Redesigning an antibody Fv against a CooT family nickel-binding protein

The target was a CooT family nickel-binding protein from Chloroflexota: MCIATVYVDEAGRMERVMQDVISVESENYGILLTTILGEEKLLEGKIKDIDFLKHSVIVEKDTSNK

The starting Fv, numbered sequentially along each chain, was: VH: QVQLVQSGAEVKKPGSSVKVSCKASGGIYRSKFFSWVRQAPGQGLEWMGWIHPTLGITNYAQKFQGRVIITADESSNTAYMELNSLKSEDTAVYYCAKGVFYVSSYSDSDSSGAFAIWGQGTMVTVSS VL: DIVLTQTPLSLPVSLGDQASISCRSSQSLLYSDGDNYLHWYLQKPGQSPKLLIYKASNRASGVPDRFSGSGSGTDFTLKISRVEAEDLGVYFCSQTLEFMITTFGAGTKLELK

This is the structural model for those sequences.
Amino acid sequence: MCIATVYVDEAGRMERVMQDVISVESENYGILLTTILGEEKLLEGKIKDIDFLKHSVIVEKDTSNK
Amino acid sequence: QVQLVQSGAEVKKPGSSVKVSCKASGGIYRSKFFSWVRQAPGQGLEWMGWIHPTLGITNYAQKFQGRVIITADESSNTAYMELNSLKSEDTAVYYCAKGVFYVSSYSDSDSSGAFAIWGQGTMVTVSS
Amino acid sequence: DIVLTQTPLSLPVSLGDQASISCRSSQSLLYSDGDNYLHWYLQKPGQSPKLLIYKASNRASGVPDRFSGSGSGTDFTLKISRVEAEDLGVYFCSQTLEFMITTFGAGTKLELK
Repeated sequence: MCIATVYVDEAGRMERVMQDVISVESENYGILLTTILGEEKLLEGKIKDIDFLKHSVIVEKDTSNK
Repeated sequence: QVQLVQSGAEVKKPGSSVKVSCKASGGIYRSKFFSWVRQAPGQGLEWMGWIHPTLGITNYAQKFQGRVIITADESSNTAYMELNSLKSEDTAVYYCAKGVFYVSSYSDSDSSGAFAIWGQGTMVTVSS
Repeated sequence: DIVLTQTPLSLPVSLGDQASISCRSSQSLLYSDGDNYLHWYLQKPGQSPKLLIYKASNRASGVPDRFSGSGSGTDFTLKISRVEAEDLGVYFCSQTLEFMITTFGAGTKLELK
């Protein structure tokens, strides 16, 4: 079972939003995360980067709306 | 609003099986997990197991391992709990339950493991 | 196996009283993310349980602010500042620490004197 840490990149600022993530699923307008505890979170954004060596996923928030 | 609607009450003989359905409807922020909890008359709540239909995984309470089968049909948003080799002590109300989640800011807290939504319950009576 | 012990098992009250219900866990429910995976439910006679508090202290949607949860690790408390008739029933704590493997306390019946 692969466990990842998920970060959000908002205009160059990186923030850890979830630890111990076992599933990352694309949804209509976001990324659904599931943890080893079974907790679920839907993040608005797109996957920017995946680093298999660091077990990290970076999600980029859409900042184009004003 | 999210709703869980269960199949109707059943009367069964010892040694037989029962299969209870639970259909989810409404809302778009339902947890993917379906959980099953039972309650014998005058007793407390007893967790039986869950299914995550998309990941295709289940987890069962040790007490029910080997007797319970939880399945799901994603296309109909329906989960099923089958309990085999029924005994009189299996007489209980069987509930399905699930959490909710919201599109959250990156600092907000929620919990899909807390059962925010419960079905109406299905009474299963096991008697000869 | 995580065991939850609720006290008292029966709590007679008058309307308007403050009520306090305890849940003690055989193991810490504090996870490394800083959250306690302990939840509270109310079951009224003939009804399905309803979620009151999740992760020890967070009120579920639609739950009045007279309900509050506190505690961390192994000791947790649910308080009702002013008991109303609609609050009568059986209160259960539960835990979901290990991949949603769920345990419930035996319940506390809140009833009129």

Every structure and binding effect here came from computation, so each is a plausible estimate and none is a measurement.

The first variant changed VH Phe101 to Met, Ser105 to Tyr and Ser112 to Arg, all in CDR-H3. Phe101 had rested on target Leu32, Glu40 and Leu42, Ser105 had grazed target Lys41, and Ser112 had hydrogen-bonded to target Gly38 and Glu40. Predicted binding was far weaker. No reliable pose emerged to show why, and the starting Fv remained the working design.

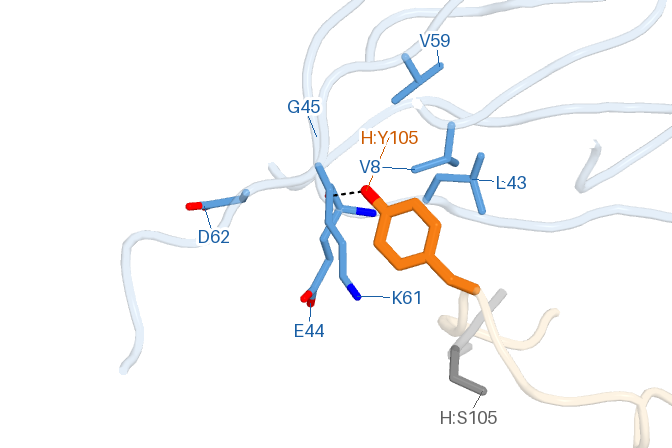
VH Ser105 to Tyr near target Val8, Leu43 and Lys61, with the old side chain gray, the new one orange and the target blue. Throughout, dashed lines are the polar contacts of just the one model drawn; a bond that most other predictions lack is treated as absent in the text.

Next came VH Ser109 to Tyr alone, at a CDR-H3 position with no lasting target contact. Predicted affinity fell, and the variant was set aside. Its placement on the target was too uncertain to explain the loss.

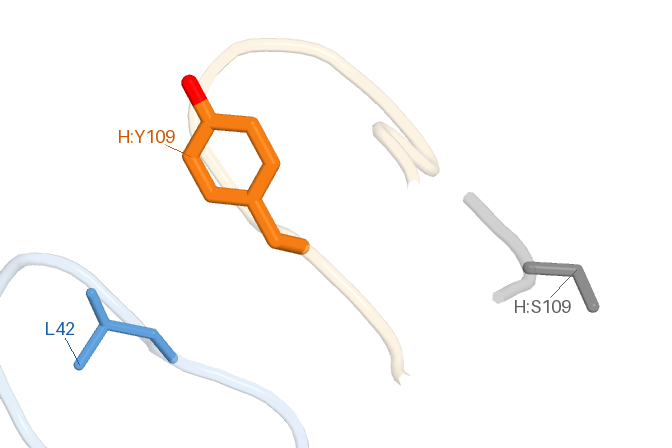
VH Ser109 to Tyr, overlaid on the earlier pose beside target Leu42.

The third variant combined VH Lys32 to Arg, Thr54 to Arg and Asp110 to Tyr. In CDR-H1, Lys32 had formed a salt bridge with target Glu27 and contacted target Leu32 and Glu40. Thr54, in CDR-H2, had brushed target Glu25, and Asp110 had brushed target Glu39 and Glu40. Predicted affinity rose, and this became the working design. Both arginines now formed salt bridges with target Glu25 and Glu27, while Tyr110 made little contact. Matching that acidic patch with positive charge probably helped, though this comparison could not divide the credit.

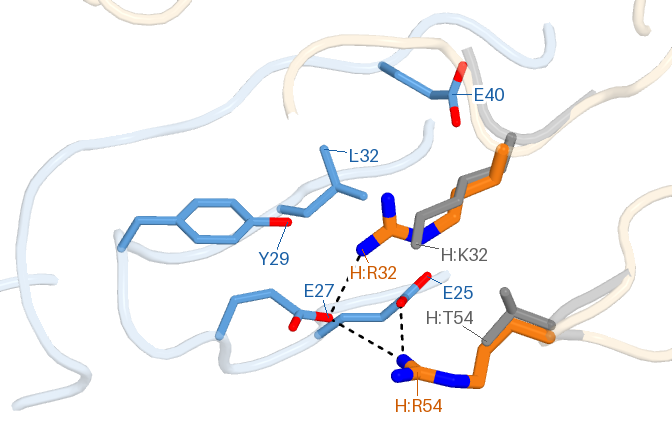
VH Lys32 to Arg and Thr54 to Arg, with target Glu25, Glu27, Leu32 and Glu40.

Then came VH Ile28 to Phe, Tyr106 to Lys and Tyr110 to Phe. Ile28 had leaned on target Tyr29, Tyr106 had covered target Val8, Val17 and Leu43, and Tyr110 had skimmed target Glu39. This variant was expected to be a weaker binder and was dropped. The pose shifted, with Phe28 still on target Tyr29, Phe110 on target Lys41, and Lys106 only just reaching target Lys61. Taking a ring off the hydrophobic patch may have contributed.

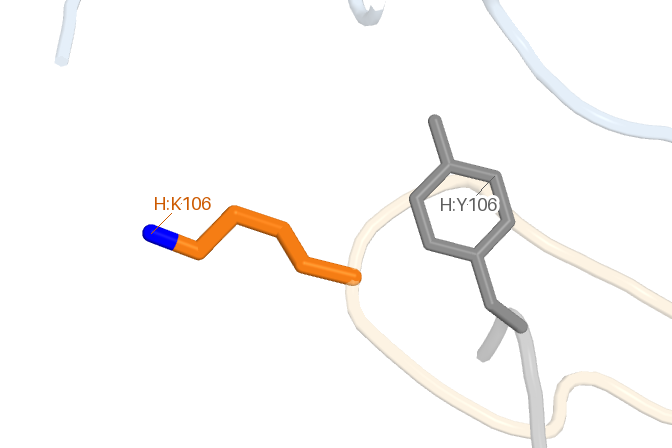
VH Tyr106 to Lys, with the old binder overlaid on the new pose.

The next substitutions were VH Ile28 to Pro, VH Phe115 to Ser and VL Phe99 to Gly. Ile28 had touched target Tyr29, Phe115 had no regular partner on the target, and Phe99, in CDR-L3, had nestled against target Ile22, Ile36, Leu37 and Gly38. Predicted affinity decreased, so none was kept. Pro28 and Gly99 made only glancing contacts, and Ser115 made none. Lost nonpolar packing was a plausible cause.

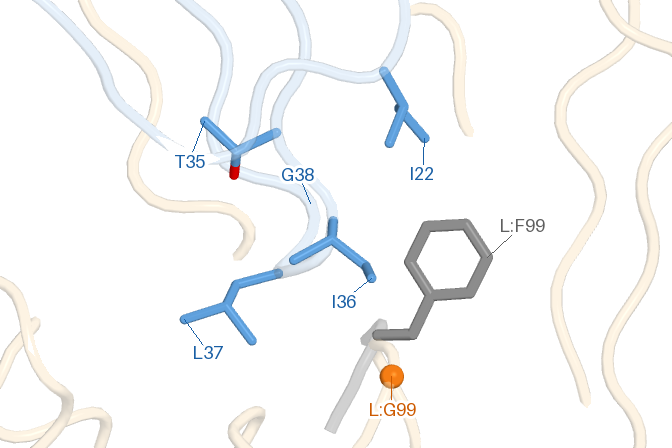
VL Phe99 to Gly, with target Ile22, Ile36, Leu37 and Gly38.

Another variant changed VH Phe33 to Met, Val103 to Tyr and Tyr110 to Ser. Phe33 had lain against target Gly38 and Glu40, Val103 against target Leu42 and Glu44, and Tyr110 at the edge of target Glu39. The combination was predicted to be deleterious and was discarded. Ser110 reached target Lys41, but Met33 scarcely met the ring's former partners and Tyr103 lost contact, suggesting a looser fit.

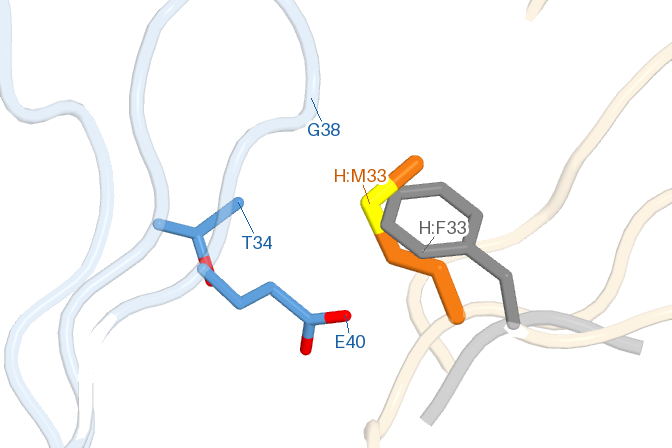
VH Phe33 to Met, with target Thr34, Gly38 and Glu40.

VH Val100 to Ser altered a CDR-H3 residue that had not consistently touched the target. Predicted binding was essentially unchanged, and valine stayed. Serine found no partner either, and the few contacts lost at VH Val103 and Tyr106 apparently mattered little.

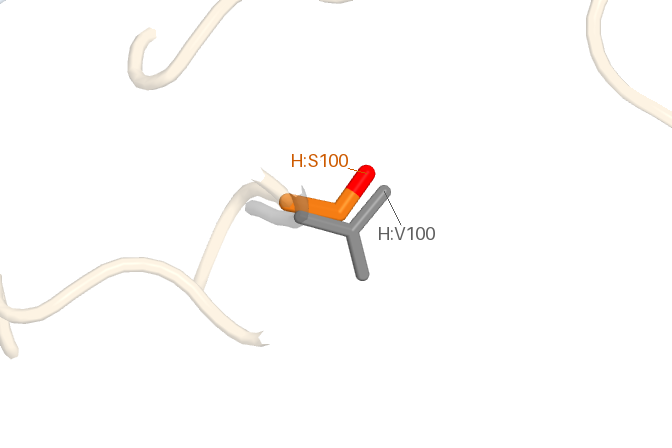
VH Val100 to Ser in close-up.

The eighth variant joined VH Ser109 to Tyr, VH Ser111 to Asn and VL Asp33 to Asn. Of the old residues, only Ser111 had held a steady contact, a hydrogen bond to target Glu39. Predicted binding was stronger, and all three entered the working design. Tyr109 and Asn111 made backbone-to-backbone hydrogen bonds with target Leu42 and Glu40 respectively, while Asn33 lightly touched target Gln19 and Glu39. Pairing CDR-H3 with this target strand may explain the gain. Since Tyr109 alone had lowered predicted affinity earlier, its effect may have depended on its neighbours.

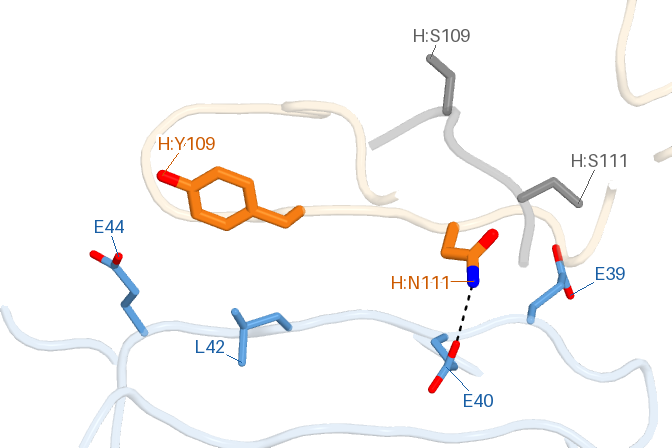
VH Ser109 to Tyr and Ser111 to Asn, with target Glu39, Glu40, Leu42 and Glu44.

VH Ser107 to Trp replaced a residue that had hydrogen-bonded to target Lys61 and the backbone of target Glu44. Predicted affinity increased, and the substitution was carried forward. Tryptophan kept the backbone bond and spread across target Val8, Leu43, Glu44, Val59 and Lys61. Burying this partly hydrophobic surface probably outweighed the loss of a salt bridge between VH Asp108 and target Lys61.

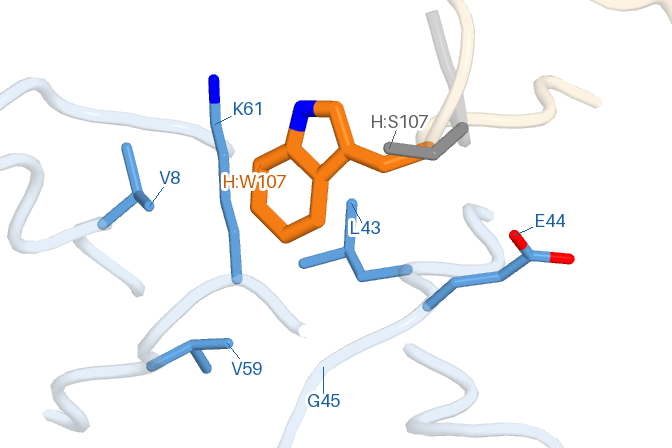
VH Ser107 to Trp, with target Val8, Leu43, Glu44, Val59 and Lys61.

Next were VH Phe101 to Thr, VH Asp108 to Asn and VL Phe99 to Tyr. Phe101 had contacted target Leu32 and Glu40 through Leu42, Asp108 had salt-bridged target Lys41 and touched target Leu43, and Phe99 had met target Ile36. Predicted affinity fell sharply, and the working design stood. Tyr99 kept its contact, but Thr101 and Asn108 both disengaged, making the two VH substitutions the likelier causes.

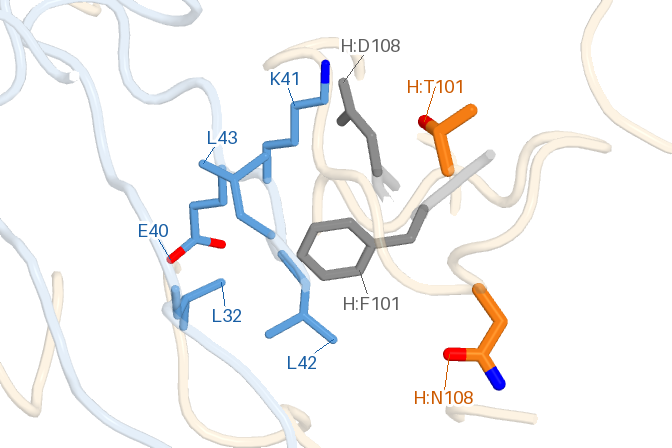
VH Phe101 to Thr and Asp108 to Asn, with target Leu32 and Glu40 through Leu43.

VH Arg54 to Thr restored the original residue where arginine had paired with target Glu25 and Glu27. The reversal was predicted to be deleterious, so arginine stayed. Threonine still touched target Glu25 but could form neither salt bridge, which suggested that this positive charge contributed in its own right.

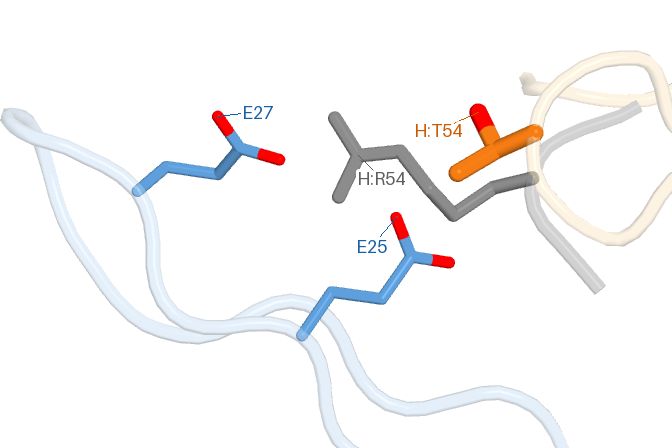
VH Arg54 to Thr, with target Glu25 and Glu27.

The twelfth variant carried VH Trp107 to Glu, VH Tyr110 to Ala and VL Leu97 to Val. Trp107 had covered the patch around target Leu43, Tyr110 had touched target Met18 and hydrogen-bonded to target Glu39, and Leu97 had grazed target Leu37. It was expected to be a much weaker binder and was not kept. Glu107 turned to a salt bridge with target Lys66, Ala110 hardly reached the target, and Val97 lost touch. The new charge pair probably could not replace two buried rings.

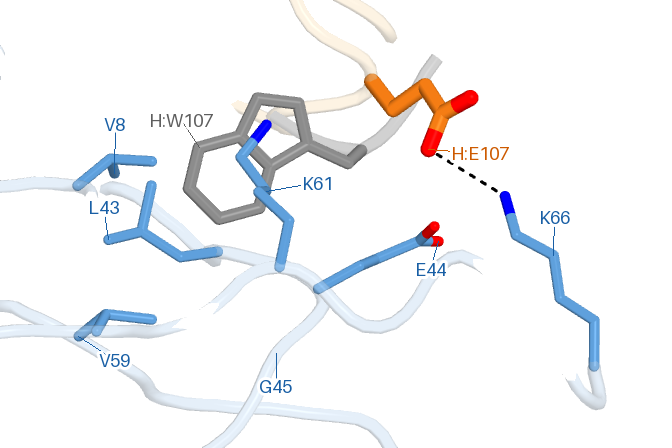
VH Trp107 to Glu, with target Val8, Leu43, Val59 and Lys66.

VH Tyr109 to Phe removed a hydroxyl from a residue that had both rested on and hydrogen-bonded to target Leu42 and Glu44. This was predicted to be neutral, and tyrosine was retained. Phenylalanine preserved the packing and the backbone bond to target Leu42, so the hydrogen bond to target Glu44 seemed dispensable.

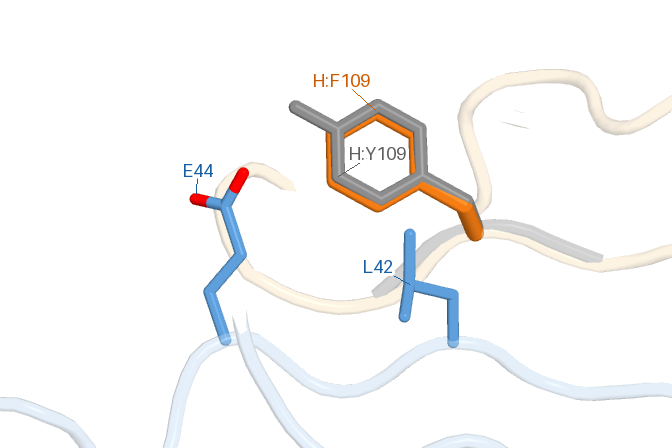
VH Tyr109 to Phe, with target Leu42 and Glu44.

VH Ser31 to Asp changed a CDR-H1 residue that had hydrogen-bonded to target Glu40. Predicted binding was weaker, and serine stayed. Aspartate had no stable contact, and neighbouring VH Arg32 traded its salt bridge with target Glu27 for one with target Glu40. Repulsion from this acidic surface was a likely reason.

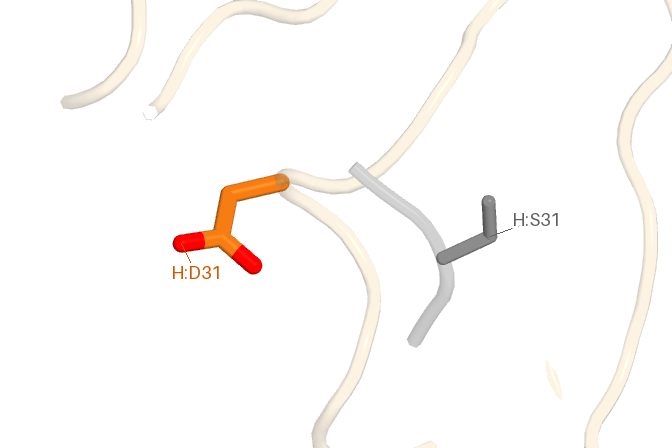
VH Ser31 to Asp, with the old binder overlaid on the new pose.

A further variant combined VH Ser31 to Thr, Phe33 to Ser and Tyr109 to Phe. Ser31 had bonded to target Glu40, Phe33 had covered target Thr34, Gly38 and Glu40, and Tyr109 had engaged target Leu42 and Glu44. Predicted affinity decreased greatly, and the variant was discarded. Thr31 lost the hydrogen bond and Ser33 only skimmed target Glu40, while Phe109 kept its backbone pairing. Because Phe109 alone had been predicted to be neutral, the CDR-H1 substitutions were the main suspects.

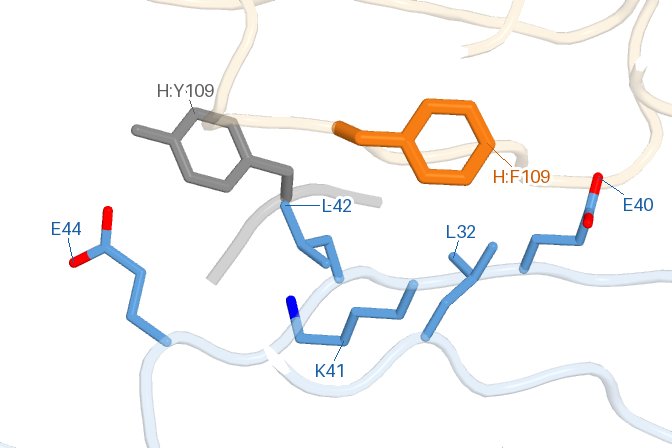
VH Tyr109 to Phe, with target Glu40, Lys41, Leu42 and Glu44.

The best design overall was thus the ninth variant, carrying VH Arg32, Arg54, Trp107, Tyr109, Tyr110 and Asn111, plus VL Asn33. Its predicted binding was far stronger than that of the starting Fv, and its interface was modelled with moderate confidence.

Its sequence was: VH: QVQLVQSGAEVKKPGSSVKVSCKASGGIYRSRFFSWVRQAPGQGLEWMGWIHPRLGITNYAQKFQGRVIITADESSNTAYMELNSLKSEDTAVYYCAKGVFYVSSYWDYYNSGAFAIWGQGTMVTVSS VL: DIVLTQTPLSLPVSLGDQASISCRSSQSLLYSNGDNYLHWYLQKPGQSPKLLIYKASNRASGVPDRFSGSGSGTDFTLKISRVEAEDLGVYFCSQTLEFMITTFGAGTKLELK

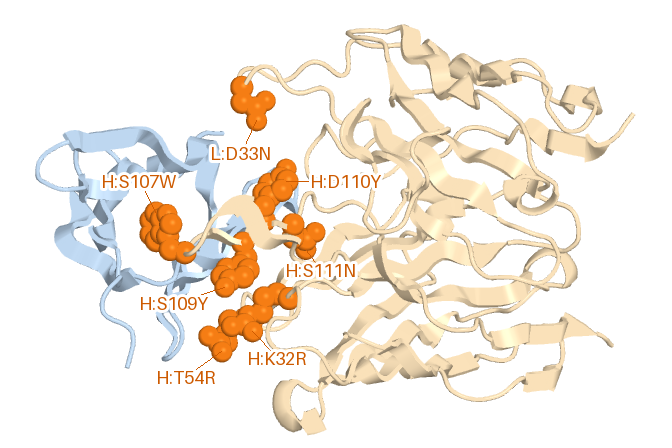
The final complex, with the target pale blue, the binder pale orange and the substituted side chains as orange spheres.

So what did this target want? The predictions favored positive charge facing target Glu25 and Glu27, from VH Arg54 and probably VH Arg32, and a large aromatic at VH 107 over target Val8, Leu43 and Val59. They favored a CDR-H3 paired with the target strand from Glu40 to Glu44 through the backbones of VH 107, 109 and 111, with either Tyr or Phe at 109. Grouped substitutions argued less directly for keeping rings at VH 33, 101, 106 and 110 and VL 99, and for keeping VH Asp108 opposite target Lys41. The changes to avoid, by these predictions, were trading those rings for smaller or more flexible side chains and replacing the small hydrogen-bond donor VH Ser31 with an acid beside target Glu40.